Designing a nanobody against a YraN family protein

The site on this target, a YraN family protein from Candidatus Paracaedibacteraceae bacterium 'Lake Konstanz', mixes oily side chains with acids and amides across helices, strands and loops. A binder has to cover the oily parts without leaving polar groups cut off from water and short of partners. All structures and effects on binding described here are computed predictions, not measurements.

The target sequence is MQGESVALAFLNLHGYHILAKRYRTPYGEIDIIARYETMIVCVEVKTRSTLNASLHAIQVRQQERIMNAYLHFIQSFPDYANDAVRFDVIVCAPNSKPLHIKNAFEANHD

The starting nanobody is QVQLVESGGGLVQVGGSLRLSCVVSGSKSRLLIMGWYRQAPGKRREMVADIGLSGNAFYAGSVKGRFTISRDNAKKTSYLQMNNVKPEDTGVYYCRLLSRDGYWGQGTQVTVSS

Numbering runs sequentially along each chain rather than by an antibody scheme. Every replacement is in the binder, and each mutant is made from and compared with the template, meaning the best design so far.

Would you expect K28->Q in CDR1, with L53->M and F58->M in CDR2, to destabilise the complex?

Result: Yes, it is likely destabilised, and greatly. In the template, K28 only grazes target D110, L53 rests on target E64, and the F58 ring lies against target Y27, N68, L71, H72 and Q75. The mutant has no reliable docked arrangement. Trading that ring for a flexible chain is a plausible cause, but the three replacements cannot be separated.

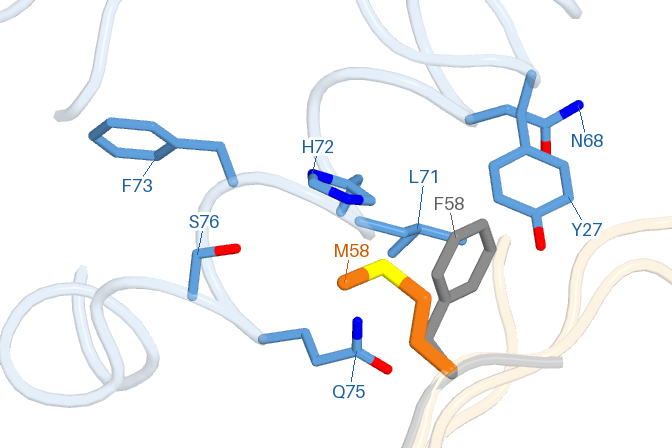
F58->M laid onto the template's pose near target Y27, N68, L71, H72 and Q75, with the old side chain gray, the new one orange and target residues blue. In every panel, a dashed line is a polar contact in that particular model; a bond that most other predictions lack is treated as absent in the text.

Does binding get better or worse with F58->D alone?

Result: Much worse, most likely. Aspartate puts a small, charged group where the ring covered target L71 and its helical neighbours, and no convincing complex emerges. Lost packing and the cost of burying a charge could both contribute.

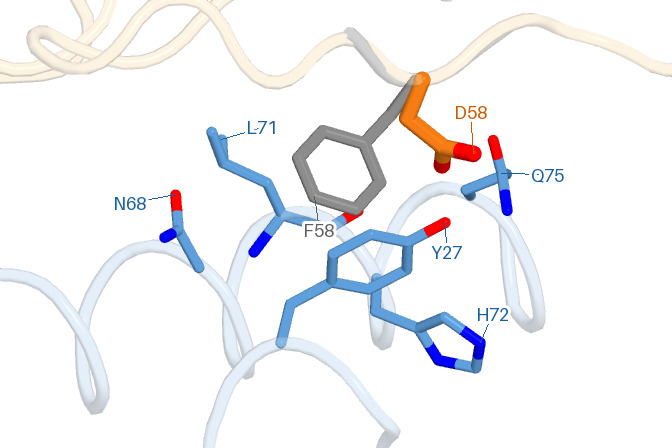
F58->D laid onto the template's pose, with target Y27, N68, L71, H72 and Q75.

Does L53->N in CDR2 help or hurt?

Result: Neither, by prediction. Leucine packs against target E64, whereas asparagine hydrogen-bonds to it. An amide suits an acidic neighbour, but the new bond apparently only makes up for the lost packing. The template keeps L53.

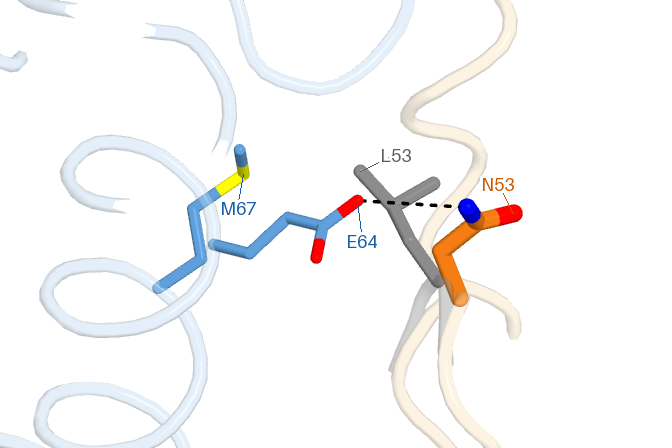
L53->N with target E64 and M67.

Would you expect S99->G in CDR3 to destabilise the complex?

Result: No, its stability likely stays about the same. Serine only brushes target A84, V85 and N108, and glycine is just as loosely placed beside V85, A107 and N108. The hydroxyl seems to contribute little. S99 stays.

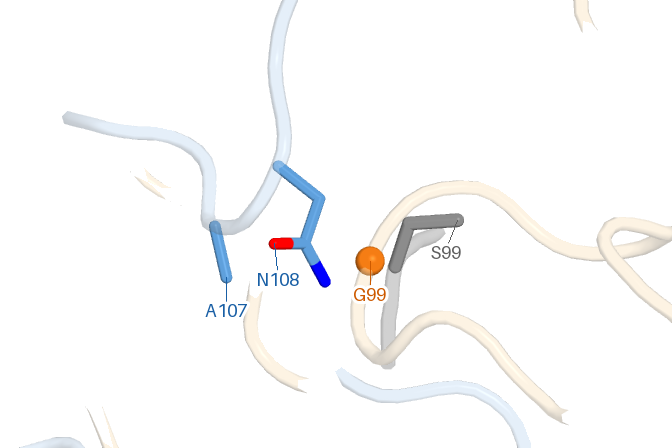
S99->G with target A107 and N108.

Is binding better or worse with F58->G in CDR2?

Result: Far worse, most likely. Glycine removes the side chain that lay against target L71 and H72, and the binder finds no dependable position. No charge is introduced this time, which suggests that losing the ring is damaging enough, although a looser backbone may add to it.

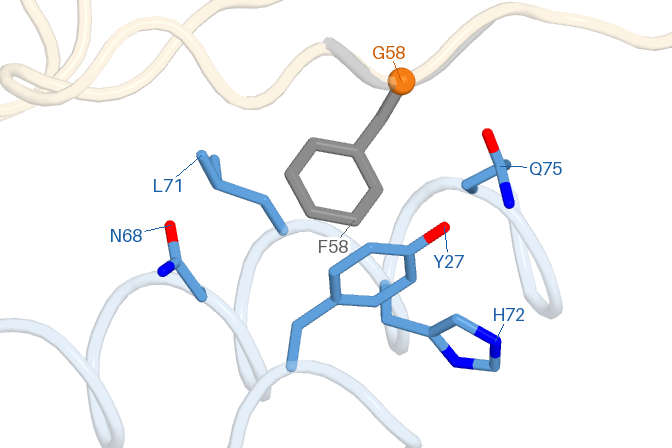
F58->G laid onto the template's pose, with target Y27, N68, L71, H72 and Q75.

Do G52->L and F58->P in CDR2, with S99->Y in CDR3, help or hurt?

Result: They are predicted to hurt badly. L52 packs on target L71, which glycine only skimmed, but P58 keeps just L71 of the ring's former partners. Y99, like serine, hardly meets the target. Binder L32 gains packing on target M67, and binder R100 a salt bridge to target E106.

Against this, the backbones of binder I33 and L98 lose hydrogen bonds to target N108, and binder R45 loses one to target N82. The new contacts evidently do not cover the losses, though no single replacement can be blamed.

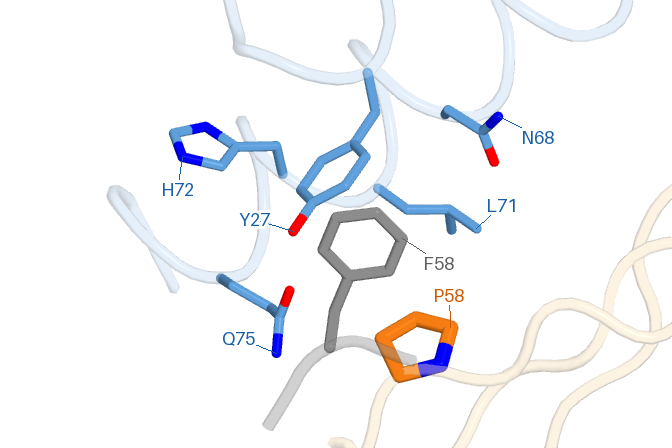
F58->P with target Y27, N68, L71, H72 and Q75.

Would you expect F58->N and Y59->T in CDR2, with Y103->R in CDR3, to destabilise the complex?

Result: Yes, it is likely destabilised severely. Binder Y59 hydrogen-bonds to target Q75 through its backbone, which threonine could in principle also do, and binder Y103 scarcely reaches target D110. The mutant cannot be placed with confidence. A small amide in place of the F58 ring is the natural suspect, but it is not tested alone.

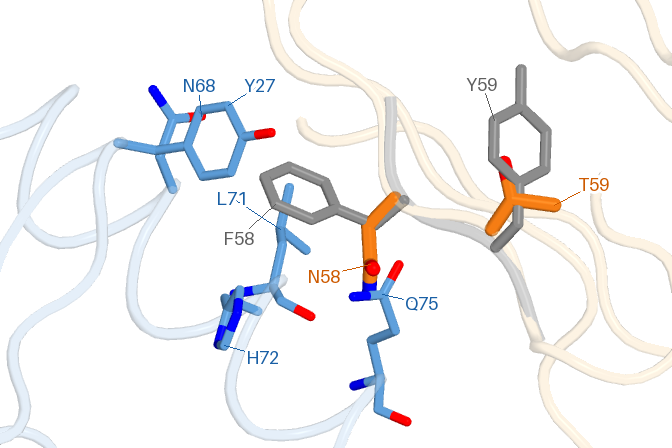
F58->N and Y59->T laid onto the template's pose, with target Y27, N68, L71, H72 and Q75.

Does binding improve or worsen with L32->D in CDR1, F58->W in CDR2 and R96->T in CDR3?

Result: It most likely worsens greatly. In the template, L32 packs on target N108, and R96 hydrogen-bonds to the backbone of target A81 and D83. Aspartate adds a charge, threonine lacks arginine's reach, and tryptophan needs more room than phenylalanine. Any of these might explain why no credible complex forms.

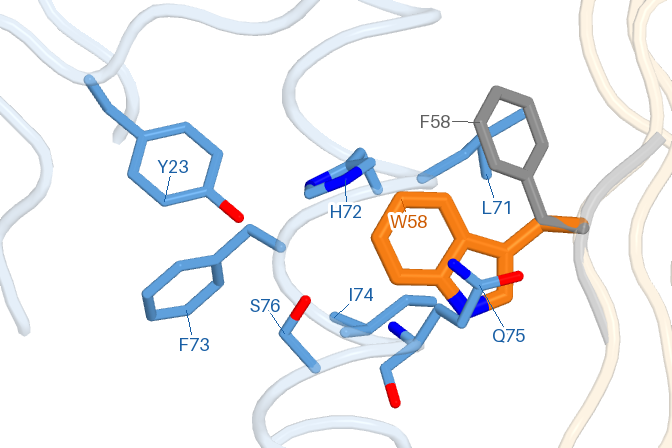
F58->W laid onto the template's pose, with target Y23, L71, H72, I74 and Q75.

Does F58->Y in CDR2 help or hurt?

Result: It is predicted to hurt badly. Tyrosine keeps the ring that meets target N68, L71 and H72 and adds only a hydroxyl, yet the binding arrangement becomes uncertain. The hydroxyl may lack room or a partner, though the contacts do not settle this. Being aromatic is apparently not enough here, and the template keeps F58.

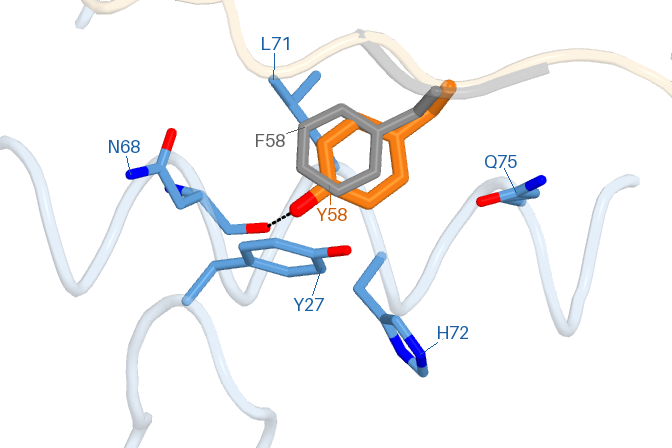
F58->Y with target Y27, N68, L71, H72 and Q75.

Would you expect G102->T in CDR3 to destabilise the complex?

Result: No, the complex is likely stabilised. Glycine makes no lasting contact, while threonine packs on target A84. A small branched side chain suits this small nonpolar neighbour and may also steady the loop.

Elsewhere, binder R30 gains a salt bridge to target E106, and binder L32 and I33 gain packing on target M67 and Y70, respectively. Binder I33 loses its backbone bond to target N108, R96 its bond to the target A81 backbone, and L98 its packing on target Y70. This mutant becomes the template.

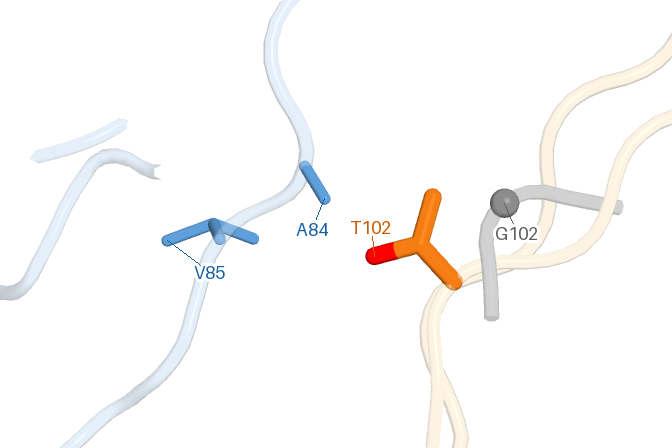
G102->T with target A84 and V85.

Is binding better or worse with R100->G in CDR3?

Result: Worse, most likely. The R100 backbone hydrogen-bonds to target N103, but G100 has no persistent contact. The salt bridge from binder R30 to target E106 and the packing of T102 on target A84 also disappear. Glycine has the same backbone groups, so the loss may reflect a more mobile loop. R100 stays.

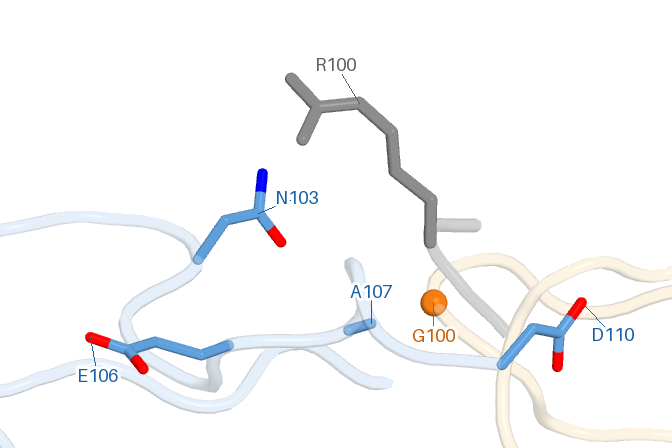
R100->G with target N103, E106, A107 and D110.

Does L32->T in CDR1 help or hurt?

Result: Neither, according to the prediction. The shorter threonine gives up leucine's packing on target M67. Binder R30 also loses a hydrogen bond to target Q63, and binder I33 and N56 lose packing on target Y70 and N68. In exchange, binder V2 and S27 meet target D110, and binder L31 packs on target Q63. These shifts seem to cancel, and L32 is kept.

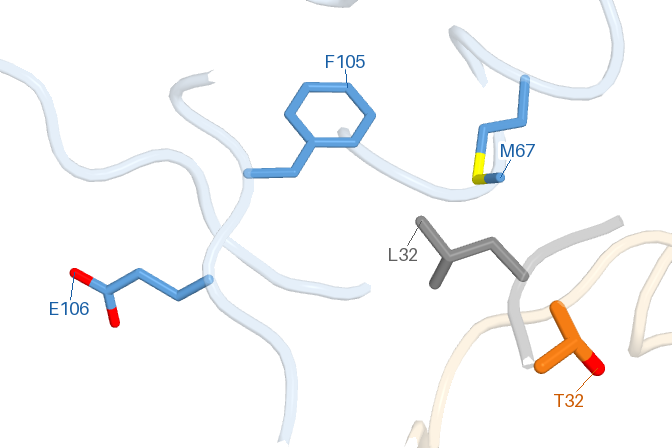
L32->T with target M67, F105 and E106.

Would you expect R96->P in CDR3 to destabilise the complex?

Result: Yes, it is likely destabilised to a large degree. In this template, R96 hydrogen-bonds to target Y70. Proline has no donor to offer and also constrains the backbone at the base of CDR3. Either could explain why the mutant has no trustworthy placement.

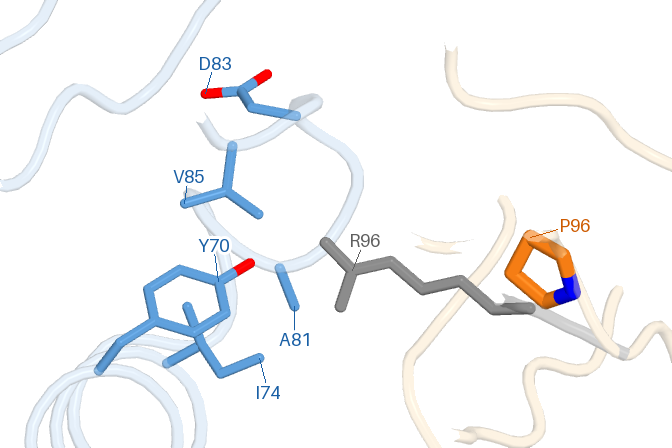
R96->P laid onto the template's pose, with target Y70, I74, A81, D83 and V85.

Does binding get better or worse with G52->T in CDR2?

Result: Better, most likely. Glycine only skims target L71, whereas threonine both packs on target E64 and hydrogen-bonds to it. Binder S54 and N56 also gain bonds to E64, and N56 trades packing on target N68 for a hydrogen bond.

This cluster of small donors suits a carboxylate. It appears to outweigh the loss of binder Y37's bond to the target A81 backbone and of F58's packing on target Y27. The mutant becomes the template.

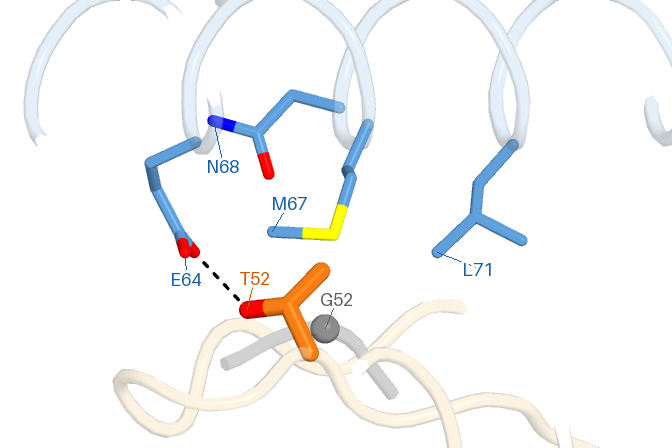
G52->T with target E64, M67, N68 and L71.

Do S29->Y in CDR1, L53->I in CDR2 and L98->V in CDR3 help or hurt?

Result: Together they are predicted to help. Y29 packs on target E106, which serine hardly reached. I53, like the leucine in this template, only brushes target E64, and now M67 too. V98 keeps leucine's packing on target V85 but loses F87. The tyrosine's broader surface is a plausible source of the gain, but the credit belongs to the set, and all three enter the template.

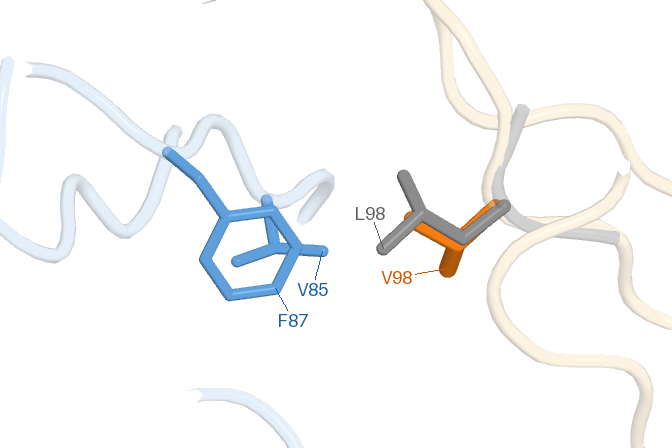
L98->V with target V85 and F87.

Would you expect R96->L in CDR3 to destabilise the complex?

Result: Yes, it is likely destabilised greatly. R96 here hydrogen-bonds to target Y70 and the backbone of target D83. Leucine can make neither bond, and no reliable complex is found. Since leucine lacks proline's backbone constraint, the shared loss of a long, charged donor is the simpler explanation for both outcomes. R96 stays.

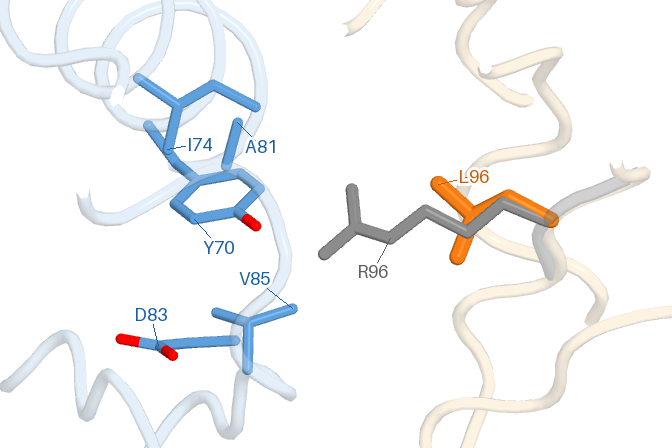
R96->L laid onto the template's pose, with target Y70, I74, A81, D83 and V85.

Is binding better or worse with I33->W in CDR1 plus D50->L and T52->Y in CDR2?

Result: Far worse, most likely. In the template, I33 packs on target M67, Y70 and L71, D50 rests against L71, and T52 bonds to target E64. The mutant has no convincing docked arrangement. Two large rings may crowd the helix or disrupt the bonds around E64, but their effects cannot be separated from that of L50. The template is unchanged.

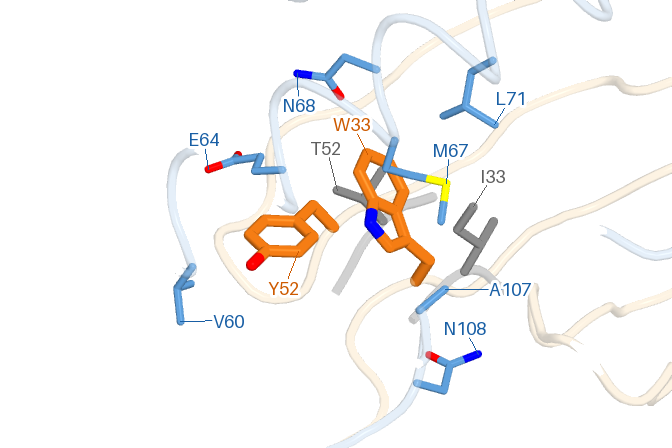
I33->W and T52->Y with target E64, M67, N68 and L71.

The best design overall carries S29->Y, G52->T, L53->I, L98->V and G102->T. It is predicted to bind far better than the start, with a confidently modelled interface.

Its sequence is QVQLVESGGGLVQVGGSLRLSCVVSGSKYRLLIMGWYRQAPGKRREMVADITISGNAFYAGSVKGRFTISRDNAKKTSYLQMNNVKPEDTGVYYCRLVSRDTYWGQGTQVTVSS

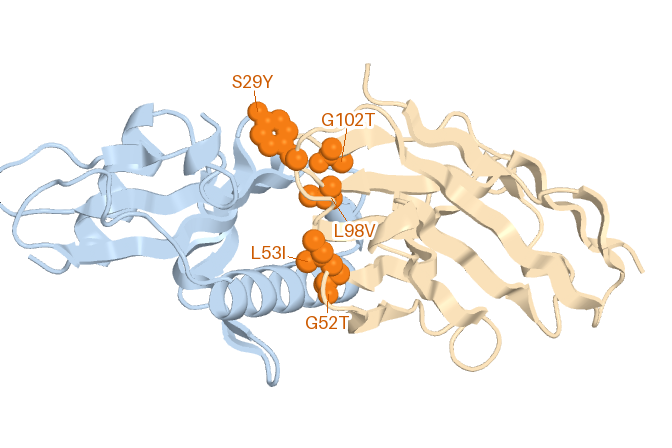
The final complex, with the target pale blue, the binder pale orange and side chains that differ from the start as orange spheres.

For this target, the predictions favor nonpolar cover on the helix with well-placed donors around it. Binder F58 lies on target N68 and L71, and binder I33 covers target M67, Y70 and L71. Binder R96 supplies a long donor to target Y70 and the D83 backbone. Target E64 is served by small polar side chains at binder T52, S54 and N56, and target A84 and V85 by compact ones at binder T102 and V98. Binder R100 is worth keeping beside target N103, while framework R44 and R45 pair with target D79 and N82.

The predictions leave some freedom at binder positions 32, 53 and 99. They argue against replacing F58, even with tyrosine, against proline or leucine at 96, against glycine at 100, and against adding bulk at 33, 50 and 52 all at once.